How does a binder grip a surface where flexible, positively charged side chains surround greasy ones? This site on the ribonuclease P protein component from unclassified Candidatus Saccharibacteria mixes arginine and lysine with methionine, aromatic rings and exposed backbone. A partner has to cover the nonpolar parts while leaving the polar groups satisfied.

Target sequence: MLRHVNRFHGHGSLRYVYMRGQAIRSSQLTMKYIANPRRRHGRFSVVISKKVLKSAVKRNRVRRRIYEIVRLELPHIRGGFDVVIMVFSPEVLLMPHDDLRTAVKQLFSQAGLYK

Starting nanobody (VHH): EVQLLESGGGLVQPGGSLRLSCAASGFNFDIYGISWVRQAPGKGPEWVSGIYSIVDITYYADSVQGRFTISRDNSKNTLYLQMNSLRAEDTAVYYCARERLFATGSVRDPYYYDSRGQGTLVTVSS

In silico complex, binder last:
């Protein structure tokens, strides 16, 4: 599970990334991200709403799956970014792990987050 | 043929309210980030508010936070900006703008958007 130092929440922090950050979109996900050079560690937030998945249990499952992928990629990622991953598609719930990992890795690569 | 058409502007007294509309067609309105951007006479564009409808994310510039509310009517494919407690400094032409699929910069960068309407004028005056 991704450690708390690498996660963030709260309207102020998310709002800053939405307002100032760059955006990259795939078929199921949108990623907004911004450099934050004052922080040594990357911070990640996963956003999914009731409009996408009605069940809170299912939304939390999708969050856990994406956070685990982030945890596995973290050694290869540059520090000093705040990243929001927005889930737009309920099919993410049923995506095989390797497909979801590939989708997240593609966003990270396009954003230049890898070392 | 992406189309965005703003309406609902007009003359209003300070402290008053106004609701702007943005009729959208030619794209999936739910999945794009969409913003209201305004431009006062003789000034550059100013980002006002944004929405990602499908994920229930709305966000606002500090200058309008608590006074303006962005929303969507799912049945009409229409975006709204409810503007309350209007001030003289809110006078501007208001545009709705669609976020590019691969946007660089930020919501404050005009290049962040690939489409906008012709705008609707809001005048706040005594």

The structures here are modelled, and every verdict on binding is a prediction drawn from them rather than a measurement. Numbering is sequential along each chain, with no antibody scheme.

At the start, the binder's CDR2 loop covers target Tyr18, Met86 and Phe88, while CDR3 runs along target Met19 to Arg25. Each candidate makes substitutions in the current lead, the best binder so far.

## Candidate 1: I57L

Is I57L, in CDR2, good or bad for binding?

Result: Very bad, by prediction. Binder Ile57 nestles against target Tyr18, Val47 and Met86, whereas the leucine variant has no reliable modelled placement. Leucine is equally greasy but branches farther from the backbone, so shape may matter here. Ile57 stays.

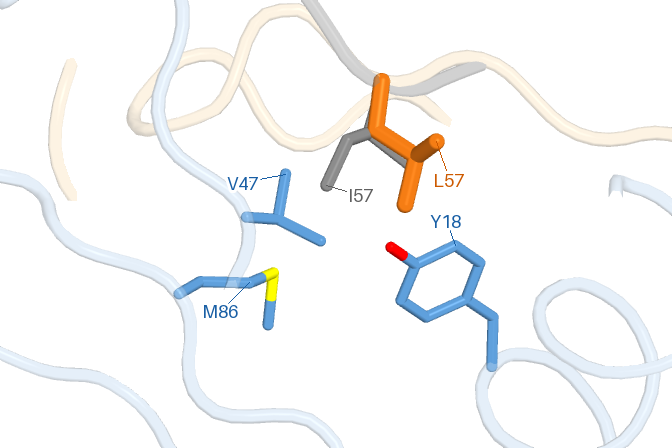
I57L is laid onto the earlier pose beside target Tyr18, Val47 and Met86, with the old side chain gray, the new one orange and target residues blue. Throughout, dashed lines are the polar contacts of just the one model drawn; some don't hold up in repeat predictions, and the text doesn't count them.

## Candidate 2: Y59M

Would you expect Y59M, in CDR2, to loosen the binder's hold?

Result: Yes, the predicted hold loosens. Binder Tyr59 rests on target Tyr18 and Met19; with methionine, no convincing complex emerges. A flexible chain probably replaces the flat ring poorly, and the starting design remains the current lead.

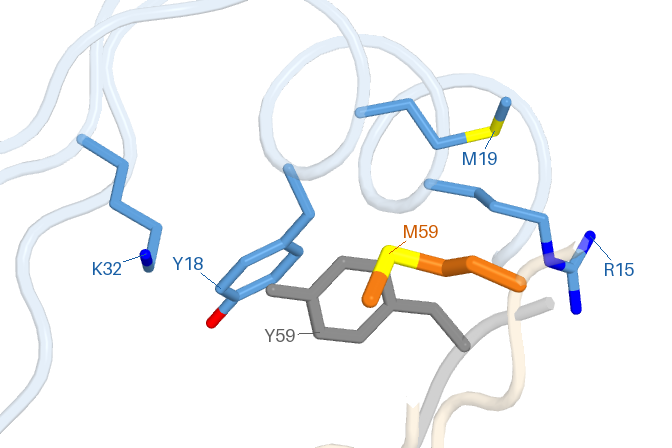
Y59M is shown with target Arg15, Tyr18, Met19 and Lys32.

## Candidate 3: I31L and Y52L

Do I31L in CDR1 and Y52L in CDR2 together raise, lower or preserve binding?

Result: They lower predicted binding. The binder shifts, and its residue 31 exchanges a backbone hydrogen bond to target Arg25 for packing against Phe88. Binder Leu52 meets target Arg15 and Tyr18, where tyrosine lay against Lys32 and Met86.

New contacts appear elsewhere, but target Lys51 loses its salt bridge to binder Asp56 and its hydrogen bond to the Ser53 backbone. Those losses may explain the decline, though neither substitution can be blamed alone. Both are dropped.

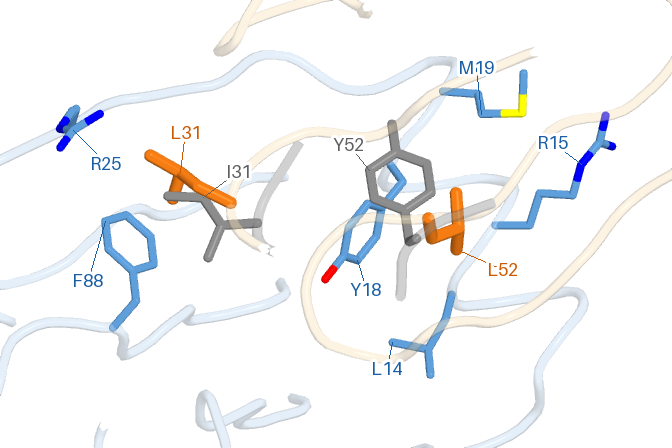
I31L and Y52L appear with the old binder laid onto the new pose, near target Arg15, Tyr18, Arg25 and Phe88.

## Candidate 4: T104P

Would you expect T104P, in CDR3, to help the binder engage the target?

Result: Yes, it is predicted to help. Threonine and proline both only graze target Gln22, so direct contact does not explain the gain. Nearby, binder Phe102 picks up packing against target Gln110. Proline restricts the backbone and may steady a useful loop shape. T104P is carried forward.

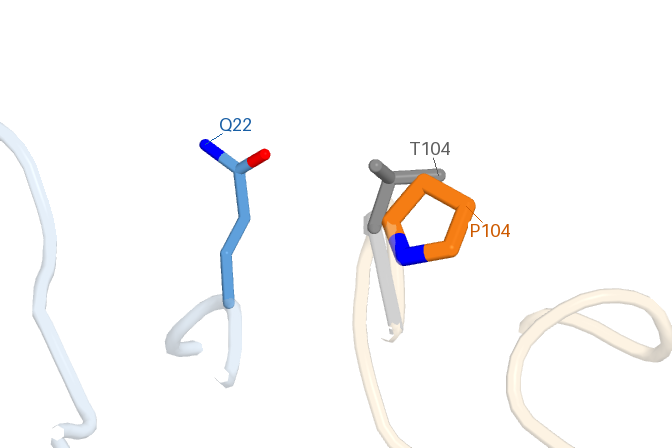
T104P is shown beside target Gln22.

## Candidate 5: Y32F

Is Y32F, in CDR1, good or bad for binding?

Result: Neither, as predicted binding is about the same. Binder Tyr32 only brushes target Arg25, while phenylalanine, lacking the hydroxyl, settles against it. The backbone of binder Leu101 gains a hydrogen bond to that arginine, but binder Phe102 leaves target Gln110. These changes may cancel, and the current lead keeps Tyr32.

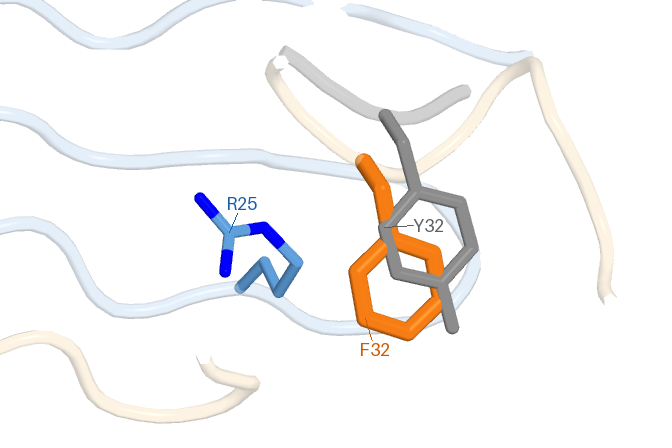
Y32F is shown beside target Arg25.

## Candidate 6: Y59W

Would you expect Y59W to loosen the binder's hold?

Result: Yes, the predicted hold loosens greatly. Tyrosine's packing on target Tyr18 and Met19 gives way to a complex that cannot be modelled with confidence. Tryptophan is aromatic but bulkier; since methionine also fares worse, this position seems to suit tyrosine's particular shape or its hydroxyl. Binder Tyr59 stays.

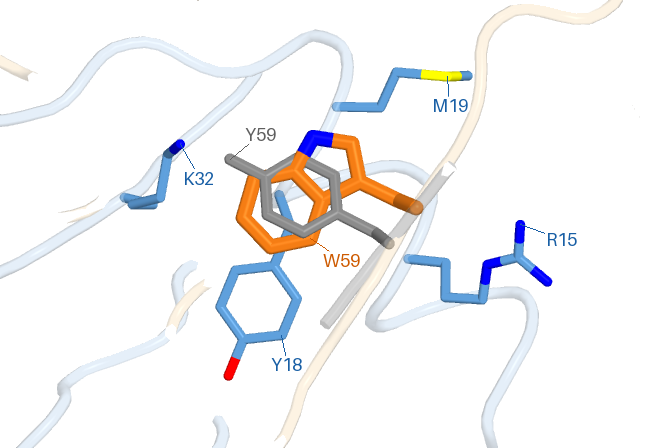
Y59W is shown with target Arg15, Tyr18, Met19 and Lys32.

## Candidate 7: D56K

Does D56K, in CDR2, raise, lower or preserve binding?

Result: It sharply lowers predicted binding. Binder Asp56 touches target Ser49 and forms a salt bridge with Lys51. The lysine variant finds no dependable placement, plausibly because reversing the charge turns attraction into repulsion. The aspartate is retained.

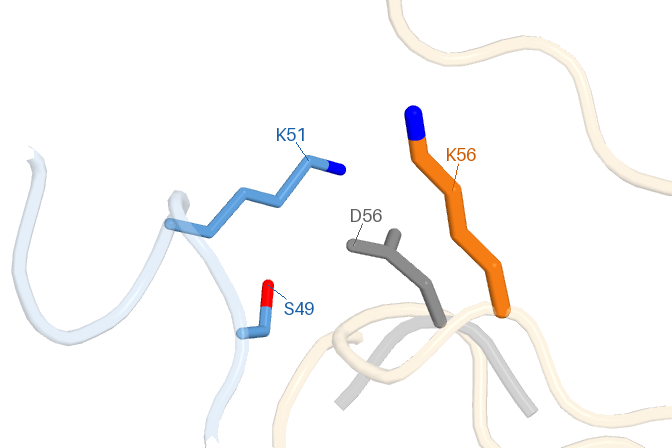
D56K is shown with target Ser49 and Lys51.

## Candidate 8: I57Y and R108W

Would you expect I57Y in CDR2, with R108W in CDR3, to help engagement?

Result: Yes, the pair is expected to help. Binder Tyr57 keeps isoleucine's contact with target Tyr18, gives up Val47 and Met86, and hydrogen-bonds to the Arg15 backbone. Binder Arg108 sat near the like charge of target Arg20, whereas Trp108 lies against both Arg20 and Met19. Target Lys32 also gains a hydrogen bond with binder Tyr59 and a salt bridge with Glu99.

Replacing repulsion with a broad ring surface is a plausible benefit, as is the added hydrogen bonding, but the contributions cannot be separated. Both substitutions join the current lead.

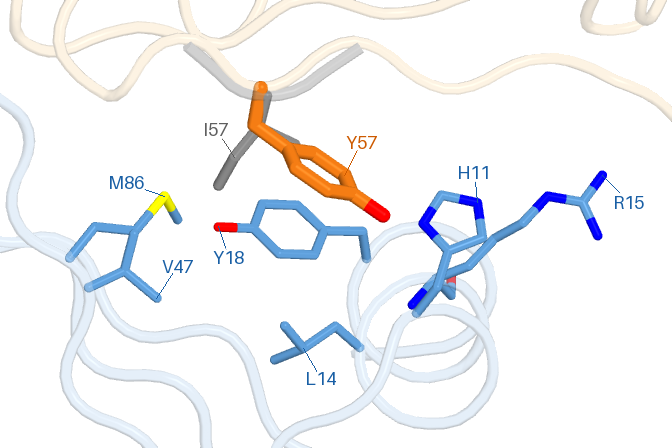
I57Y is shown among target Arg15, Tyr18, Val47 and Met86.

## Candidate 9: V55Q and E99Q

Are V55Q in CDR2 and E99Q in CDR3 together good or bad for binding?

Result: Very bad, in the prediction. Binder Val55 sits on target Val47, Met86 and Phe88, and binder Glu99 pairs with the charges of target Arg25 and Lys32. The variant yields no trustworthy pose. A polar amide on a greasy patch could be costly, and so could losing the negative charge. Neither substitution is kept.

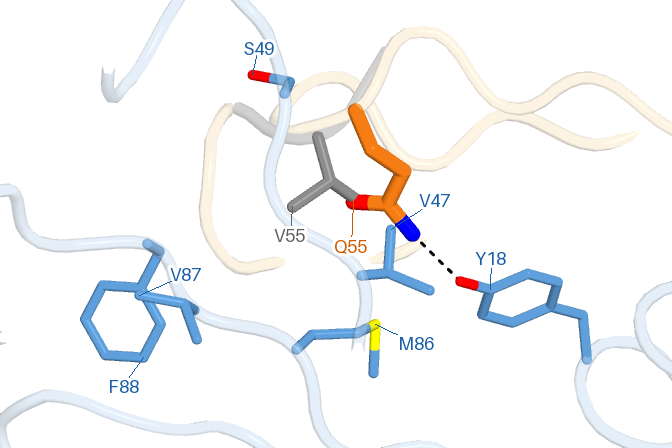
V55Q is shown among target Val47, Met86 and Phe88.

## Candidate 10: Y52F and V55L

Would you expect Y52F and V55L, both in CDR2, to loosen the hold?

Result: Yes, the computed hold is far weaker. Binder Tyr52 contacts target Tyr18, Lys32, Met86 and Phe88, sharing the last two with binder Val55. Removing a hydroxyl from one and adding a carbon to the other leaves the binder's placement uncertain. This cluster may be closely fitted, though either change could be responsible. The current lead stands.

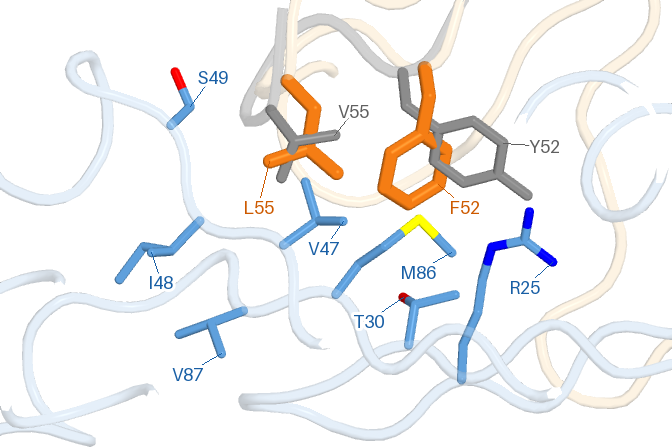
Y52F and V55L are shown near target Arg25, Thr30, Val47 and Met86.

## Candidate 11: L101Y

Does L101Y, in CDR3, raise, lower or preserve binding?

Result: It raises predicted binding. Like leucine, binder Tyr101 leans on target Arg25 and hydrogen-bonds to it through the backbone. An aromatic face may suit arginine's flat, charged end better.

Binder Glu99 gains packing on target Ala23, while target Lys32 loses its contacts with binder Tyr52, Tyr59 and Glu99, so the contacts explain the gain only partly. L101Y is carried forward.

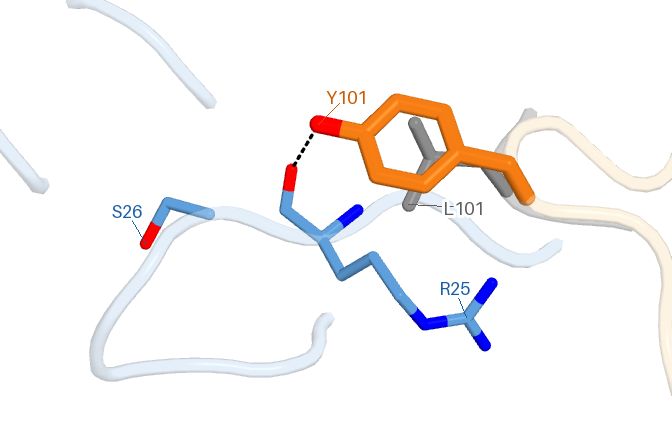
L101Y is shown with target Arg25 and Ser26.

## Candidate 12: F102G

Would you expect F102G, in CDR3, to help engagement?

Result: No, it is predicted to hinder it severely. Binder Phe102 covers target Ile24. Glycine makes a backbone-to-backbone hydrogen bond with target Ala23 instead, but has no side chain to bury and may slacken the loop. Binder Ile31 also loses its hydrogen bond to target Arg25. Phenylalanine stays.

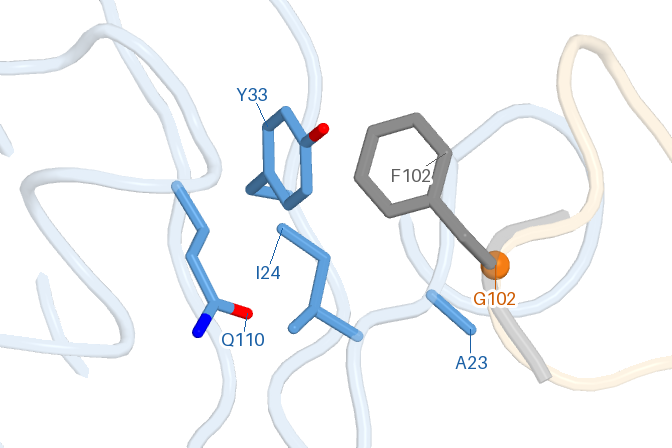
F102G is shown with target Ala23, Ile24, Tyr33 and Gln110.

## Candidate 13: F102Q

Is F102Q good or bad for binding?

Result: Very bad, as modelled. Glutamine likewise trades packing on target Ile24 for a backbone bond to Ala23, and the salt bridge from binder Glu99 moves from target Arg25 to Lys32. Taken with glycine, this suggests that the hydrogen bond cannot replace the ring's nonpolar contact. The current lead is unchanged.

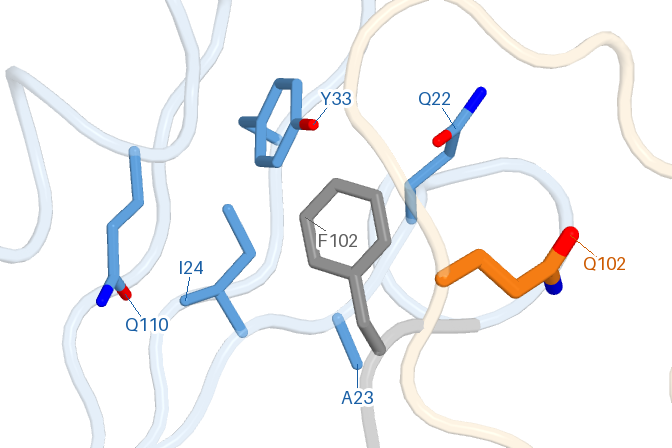
F102Q is shown with target Gln22, Ala23, Ile24, Tyr33 and Gln110.

## Candidate 14: W108F

Would you expect W108F, in CDR3, to loosen the hold?

Result: Yes, the predicted loss is large. Binder Trp108 spans target Met19 and Arg20, while the phenylalanine variant cannot be placed reliably. Being neutral and aromatic is apparently not enough, and tryptophan's larger, more electron-rich ring may be what counts. It is retained.

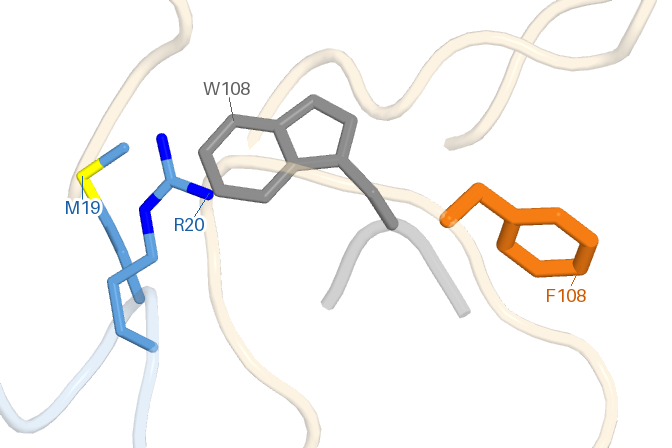
W108F is laid onto the earlier pose beside target Met19 and Arg20.

## Candidate 15: S53E and V55S

Do S53E and V55S, both in CDR2, raise, lower or preserve binding?

Result: They greatly lower predicted binding, leaving no credible pose. Binder Ser53 bonds to target Lys51 through its backbone, so an acidic side chain need not reach that charge. Serine at binder position 55 would offer less nonpolar surface than valine to target Val47 and Met86. Either change could contribute, and both are discarded.

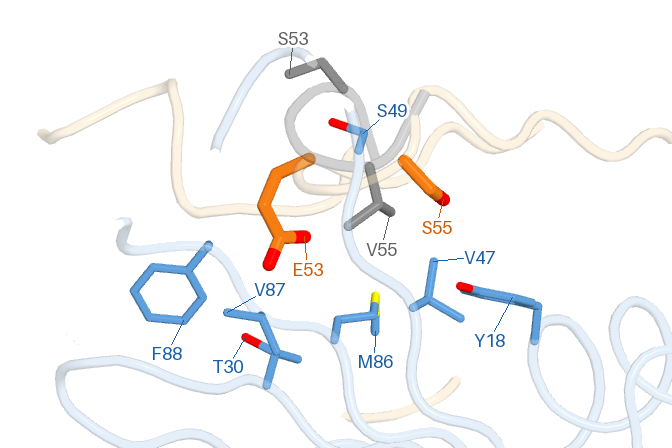
S53E and V55S are laid onto the earlier pose near target Val47, Ser49, Met86 and Phe88.

## What the predictions favor

The best design carries T104P, I57Y, R108W and L101Y. It is predicted to bind far better than the start, with moderate confidence in its modelled interface.

Final sequence: EVQLLESGGGLVQPGGSLRLSCAASGFNFDIYGISWVRQAPGKGPEWVSGIYSIVDYTYYADSVQGRFTISRDNSKNTLYLQMNSLRAEDTAVYYCARERYFAPGSVWDPYYYDSRGQGTLVTVSS

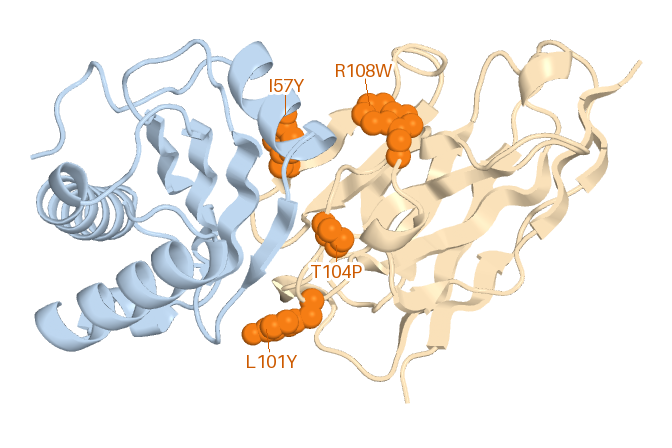
The final complex shows the target in pale blue and the binder in pale orange, with the I57Y, L101Y, T104P and R108W side chains as orange spheres.

In CDR2, the predictions favor closely fitted side chains: tyrosines at 52, 57 and 59 around target Tyr18, and a compact, nonpolar valine at 55 against target Val47 and Met86. The support for Tyr52, Val55 and Tyr57 comes only from paired substitutions.

In CDR3, they favor rings: binder Tyr101 on target Arg25, Phe102 on target Ile24, and Trp108 across target Met19 and Arg20, with Pro104 perhaps shaping the loop. Binder acids Asp56, Asp62 and Glu99 meet target Lys51, Arg15 and Arg25, respectively.

The predictions argue against a positive charge facing target Lys51, removing the ring at binder position 102, shrinking it at 108, or exchanging Tyr59 for methionine or tryptophan. Even conservative CDR2 substitutions deserve caution, since shape appears to matter there alongside chemical class.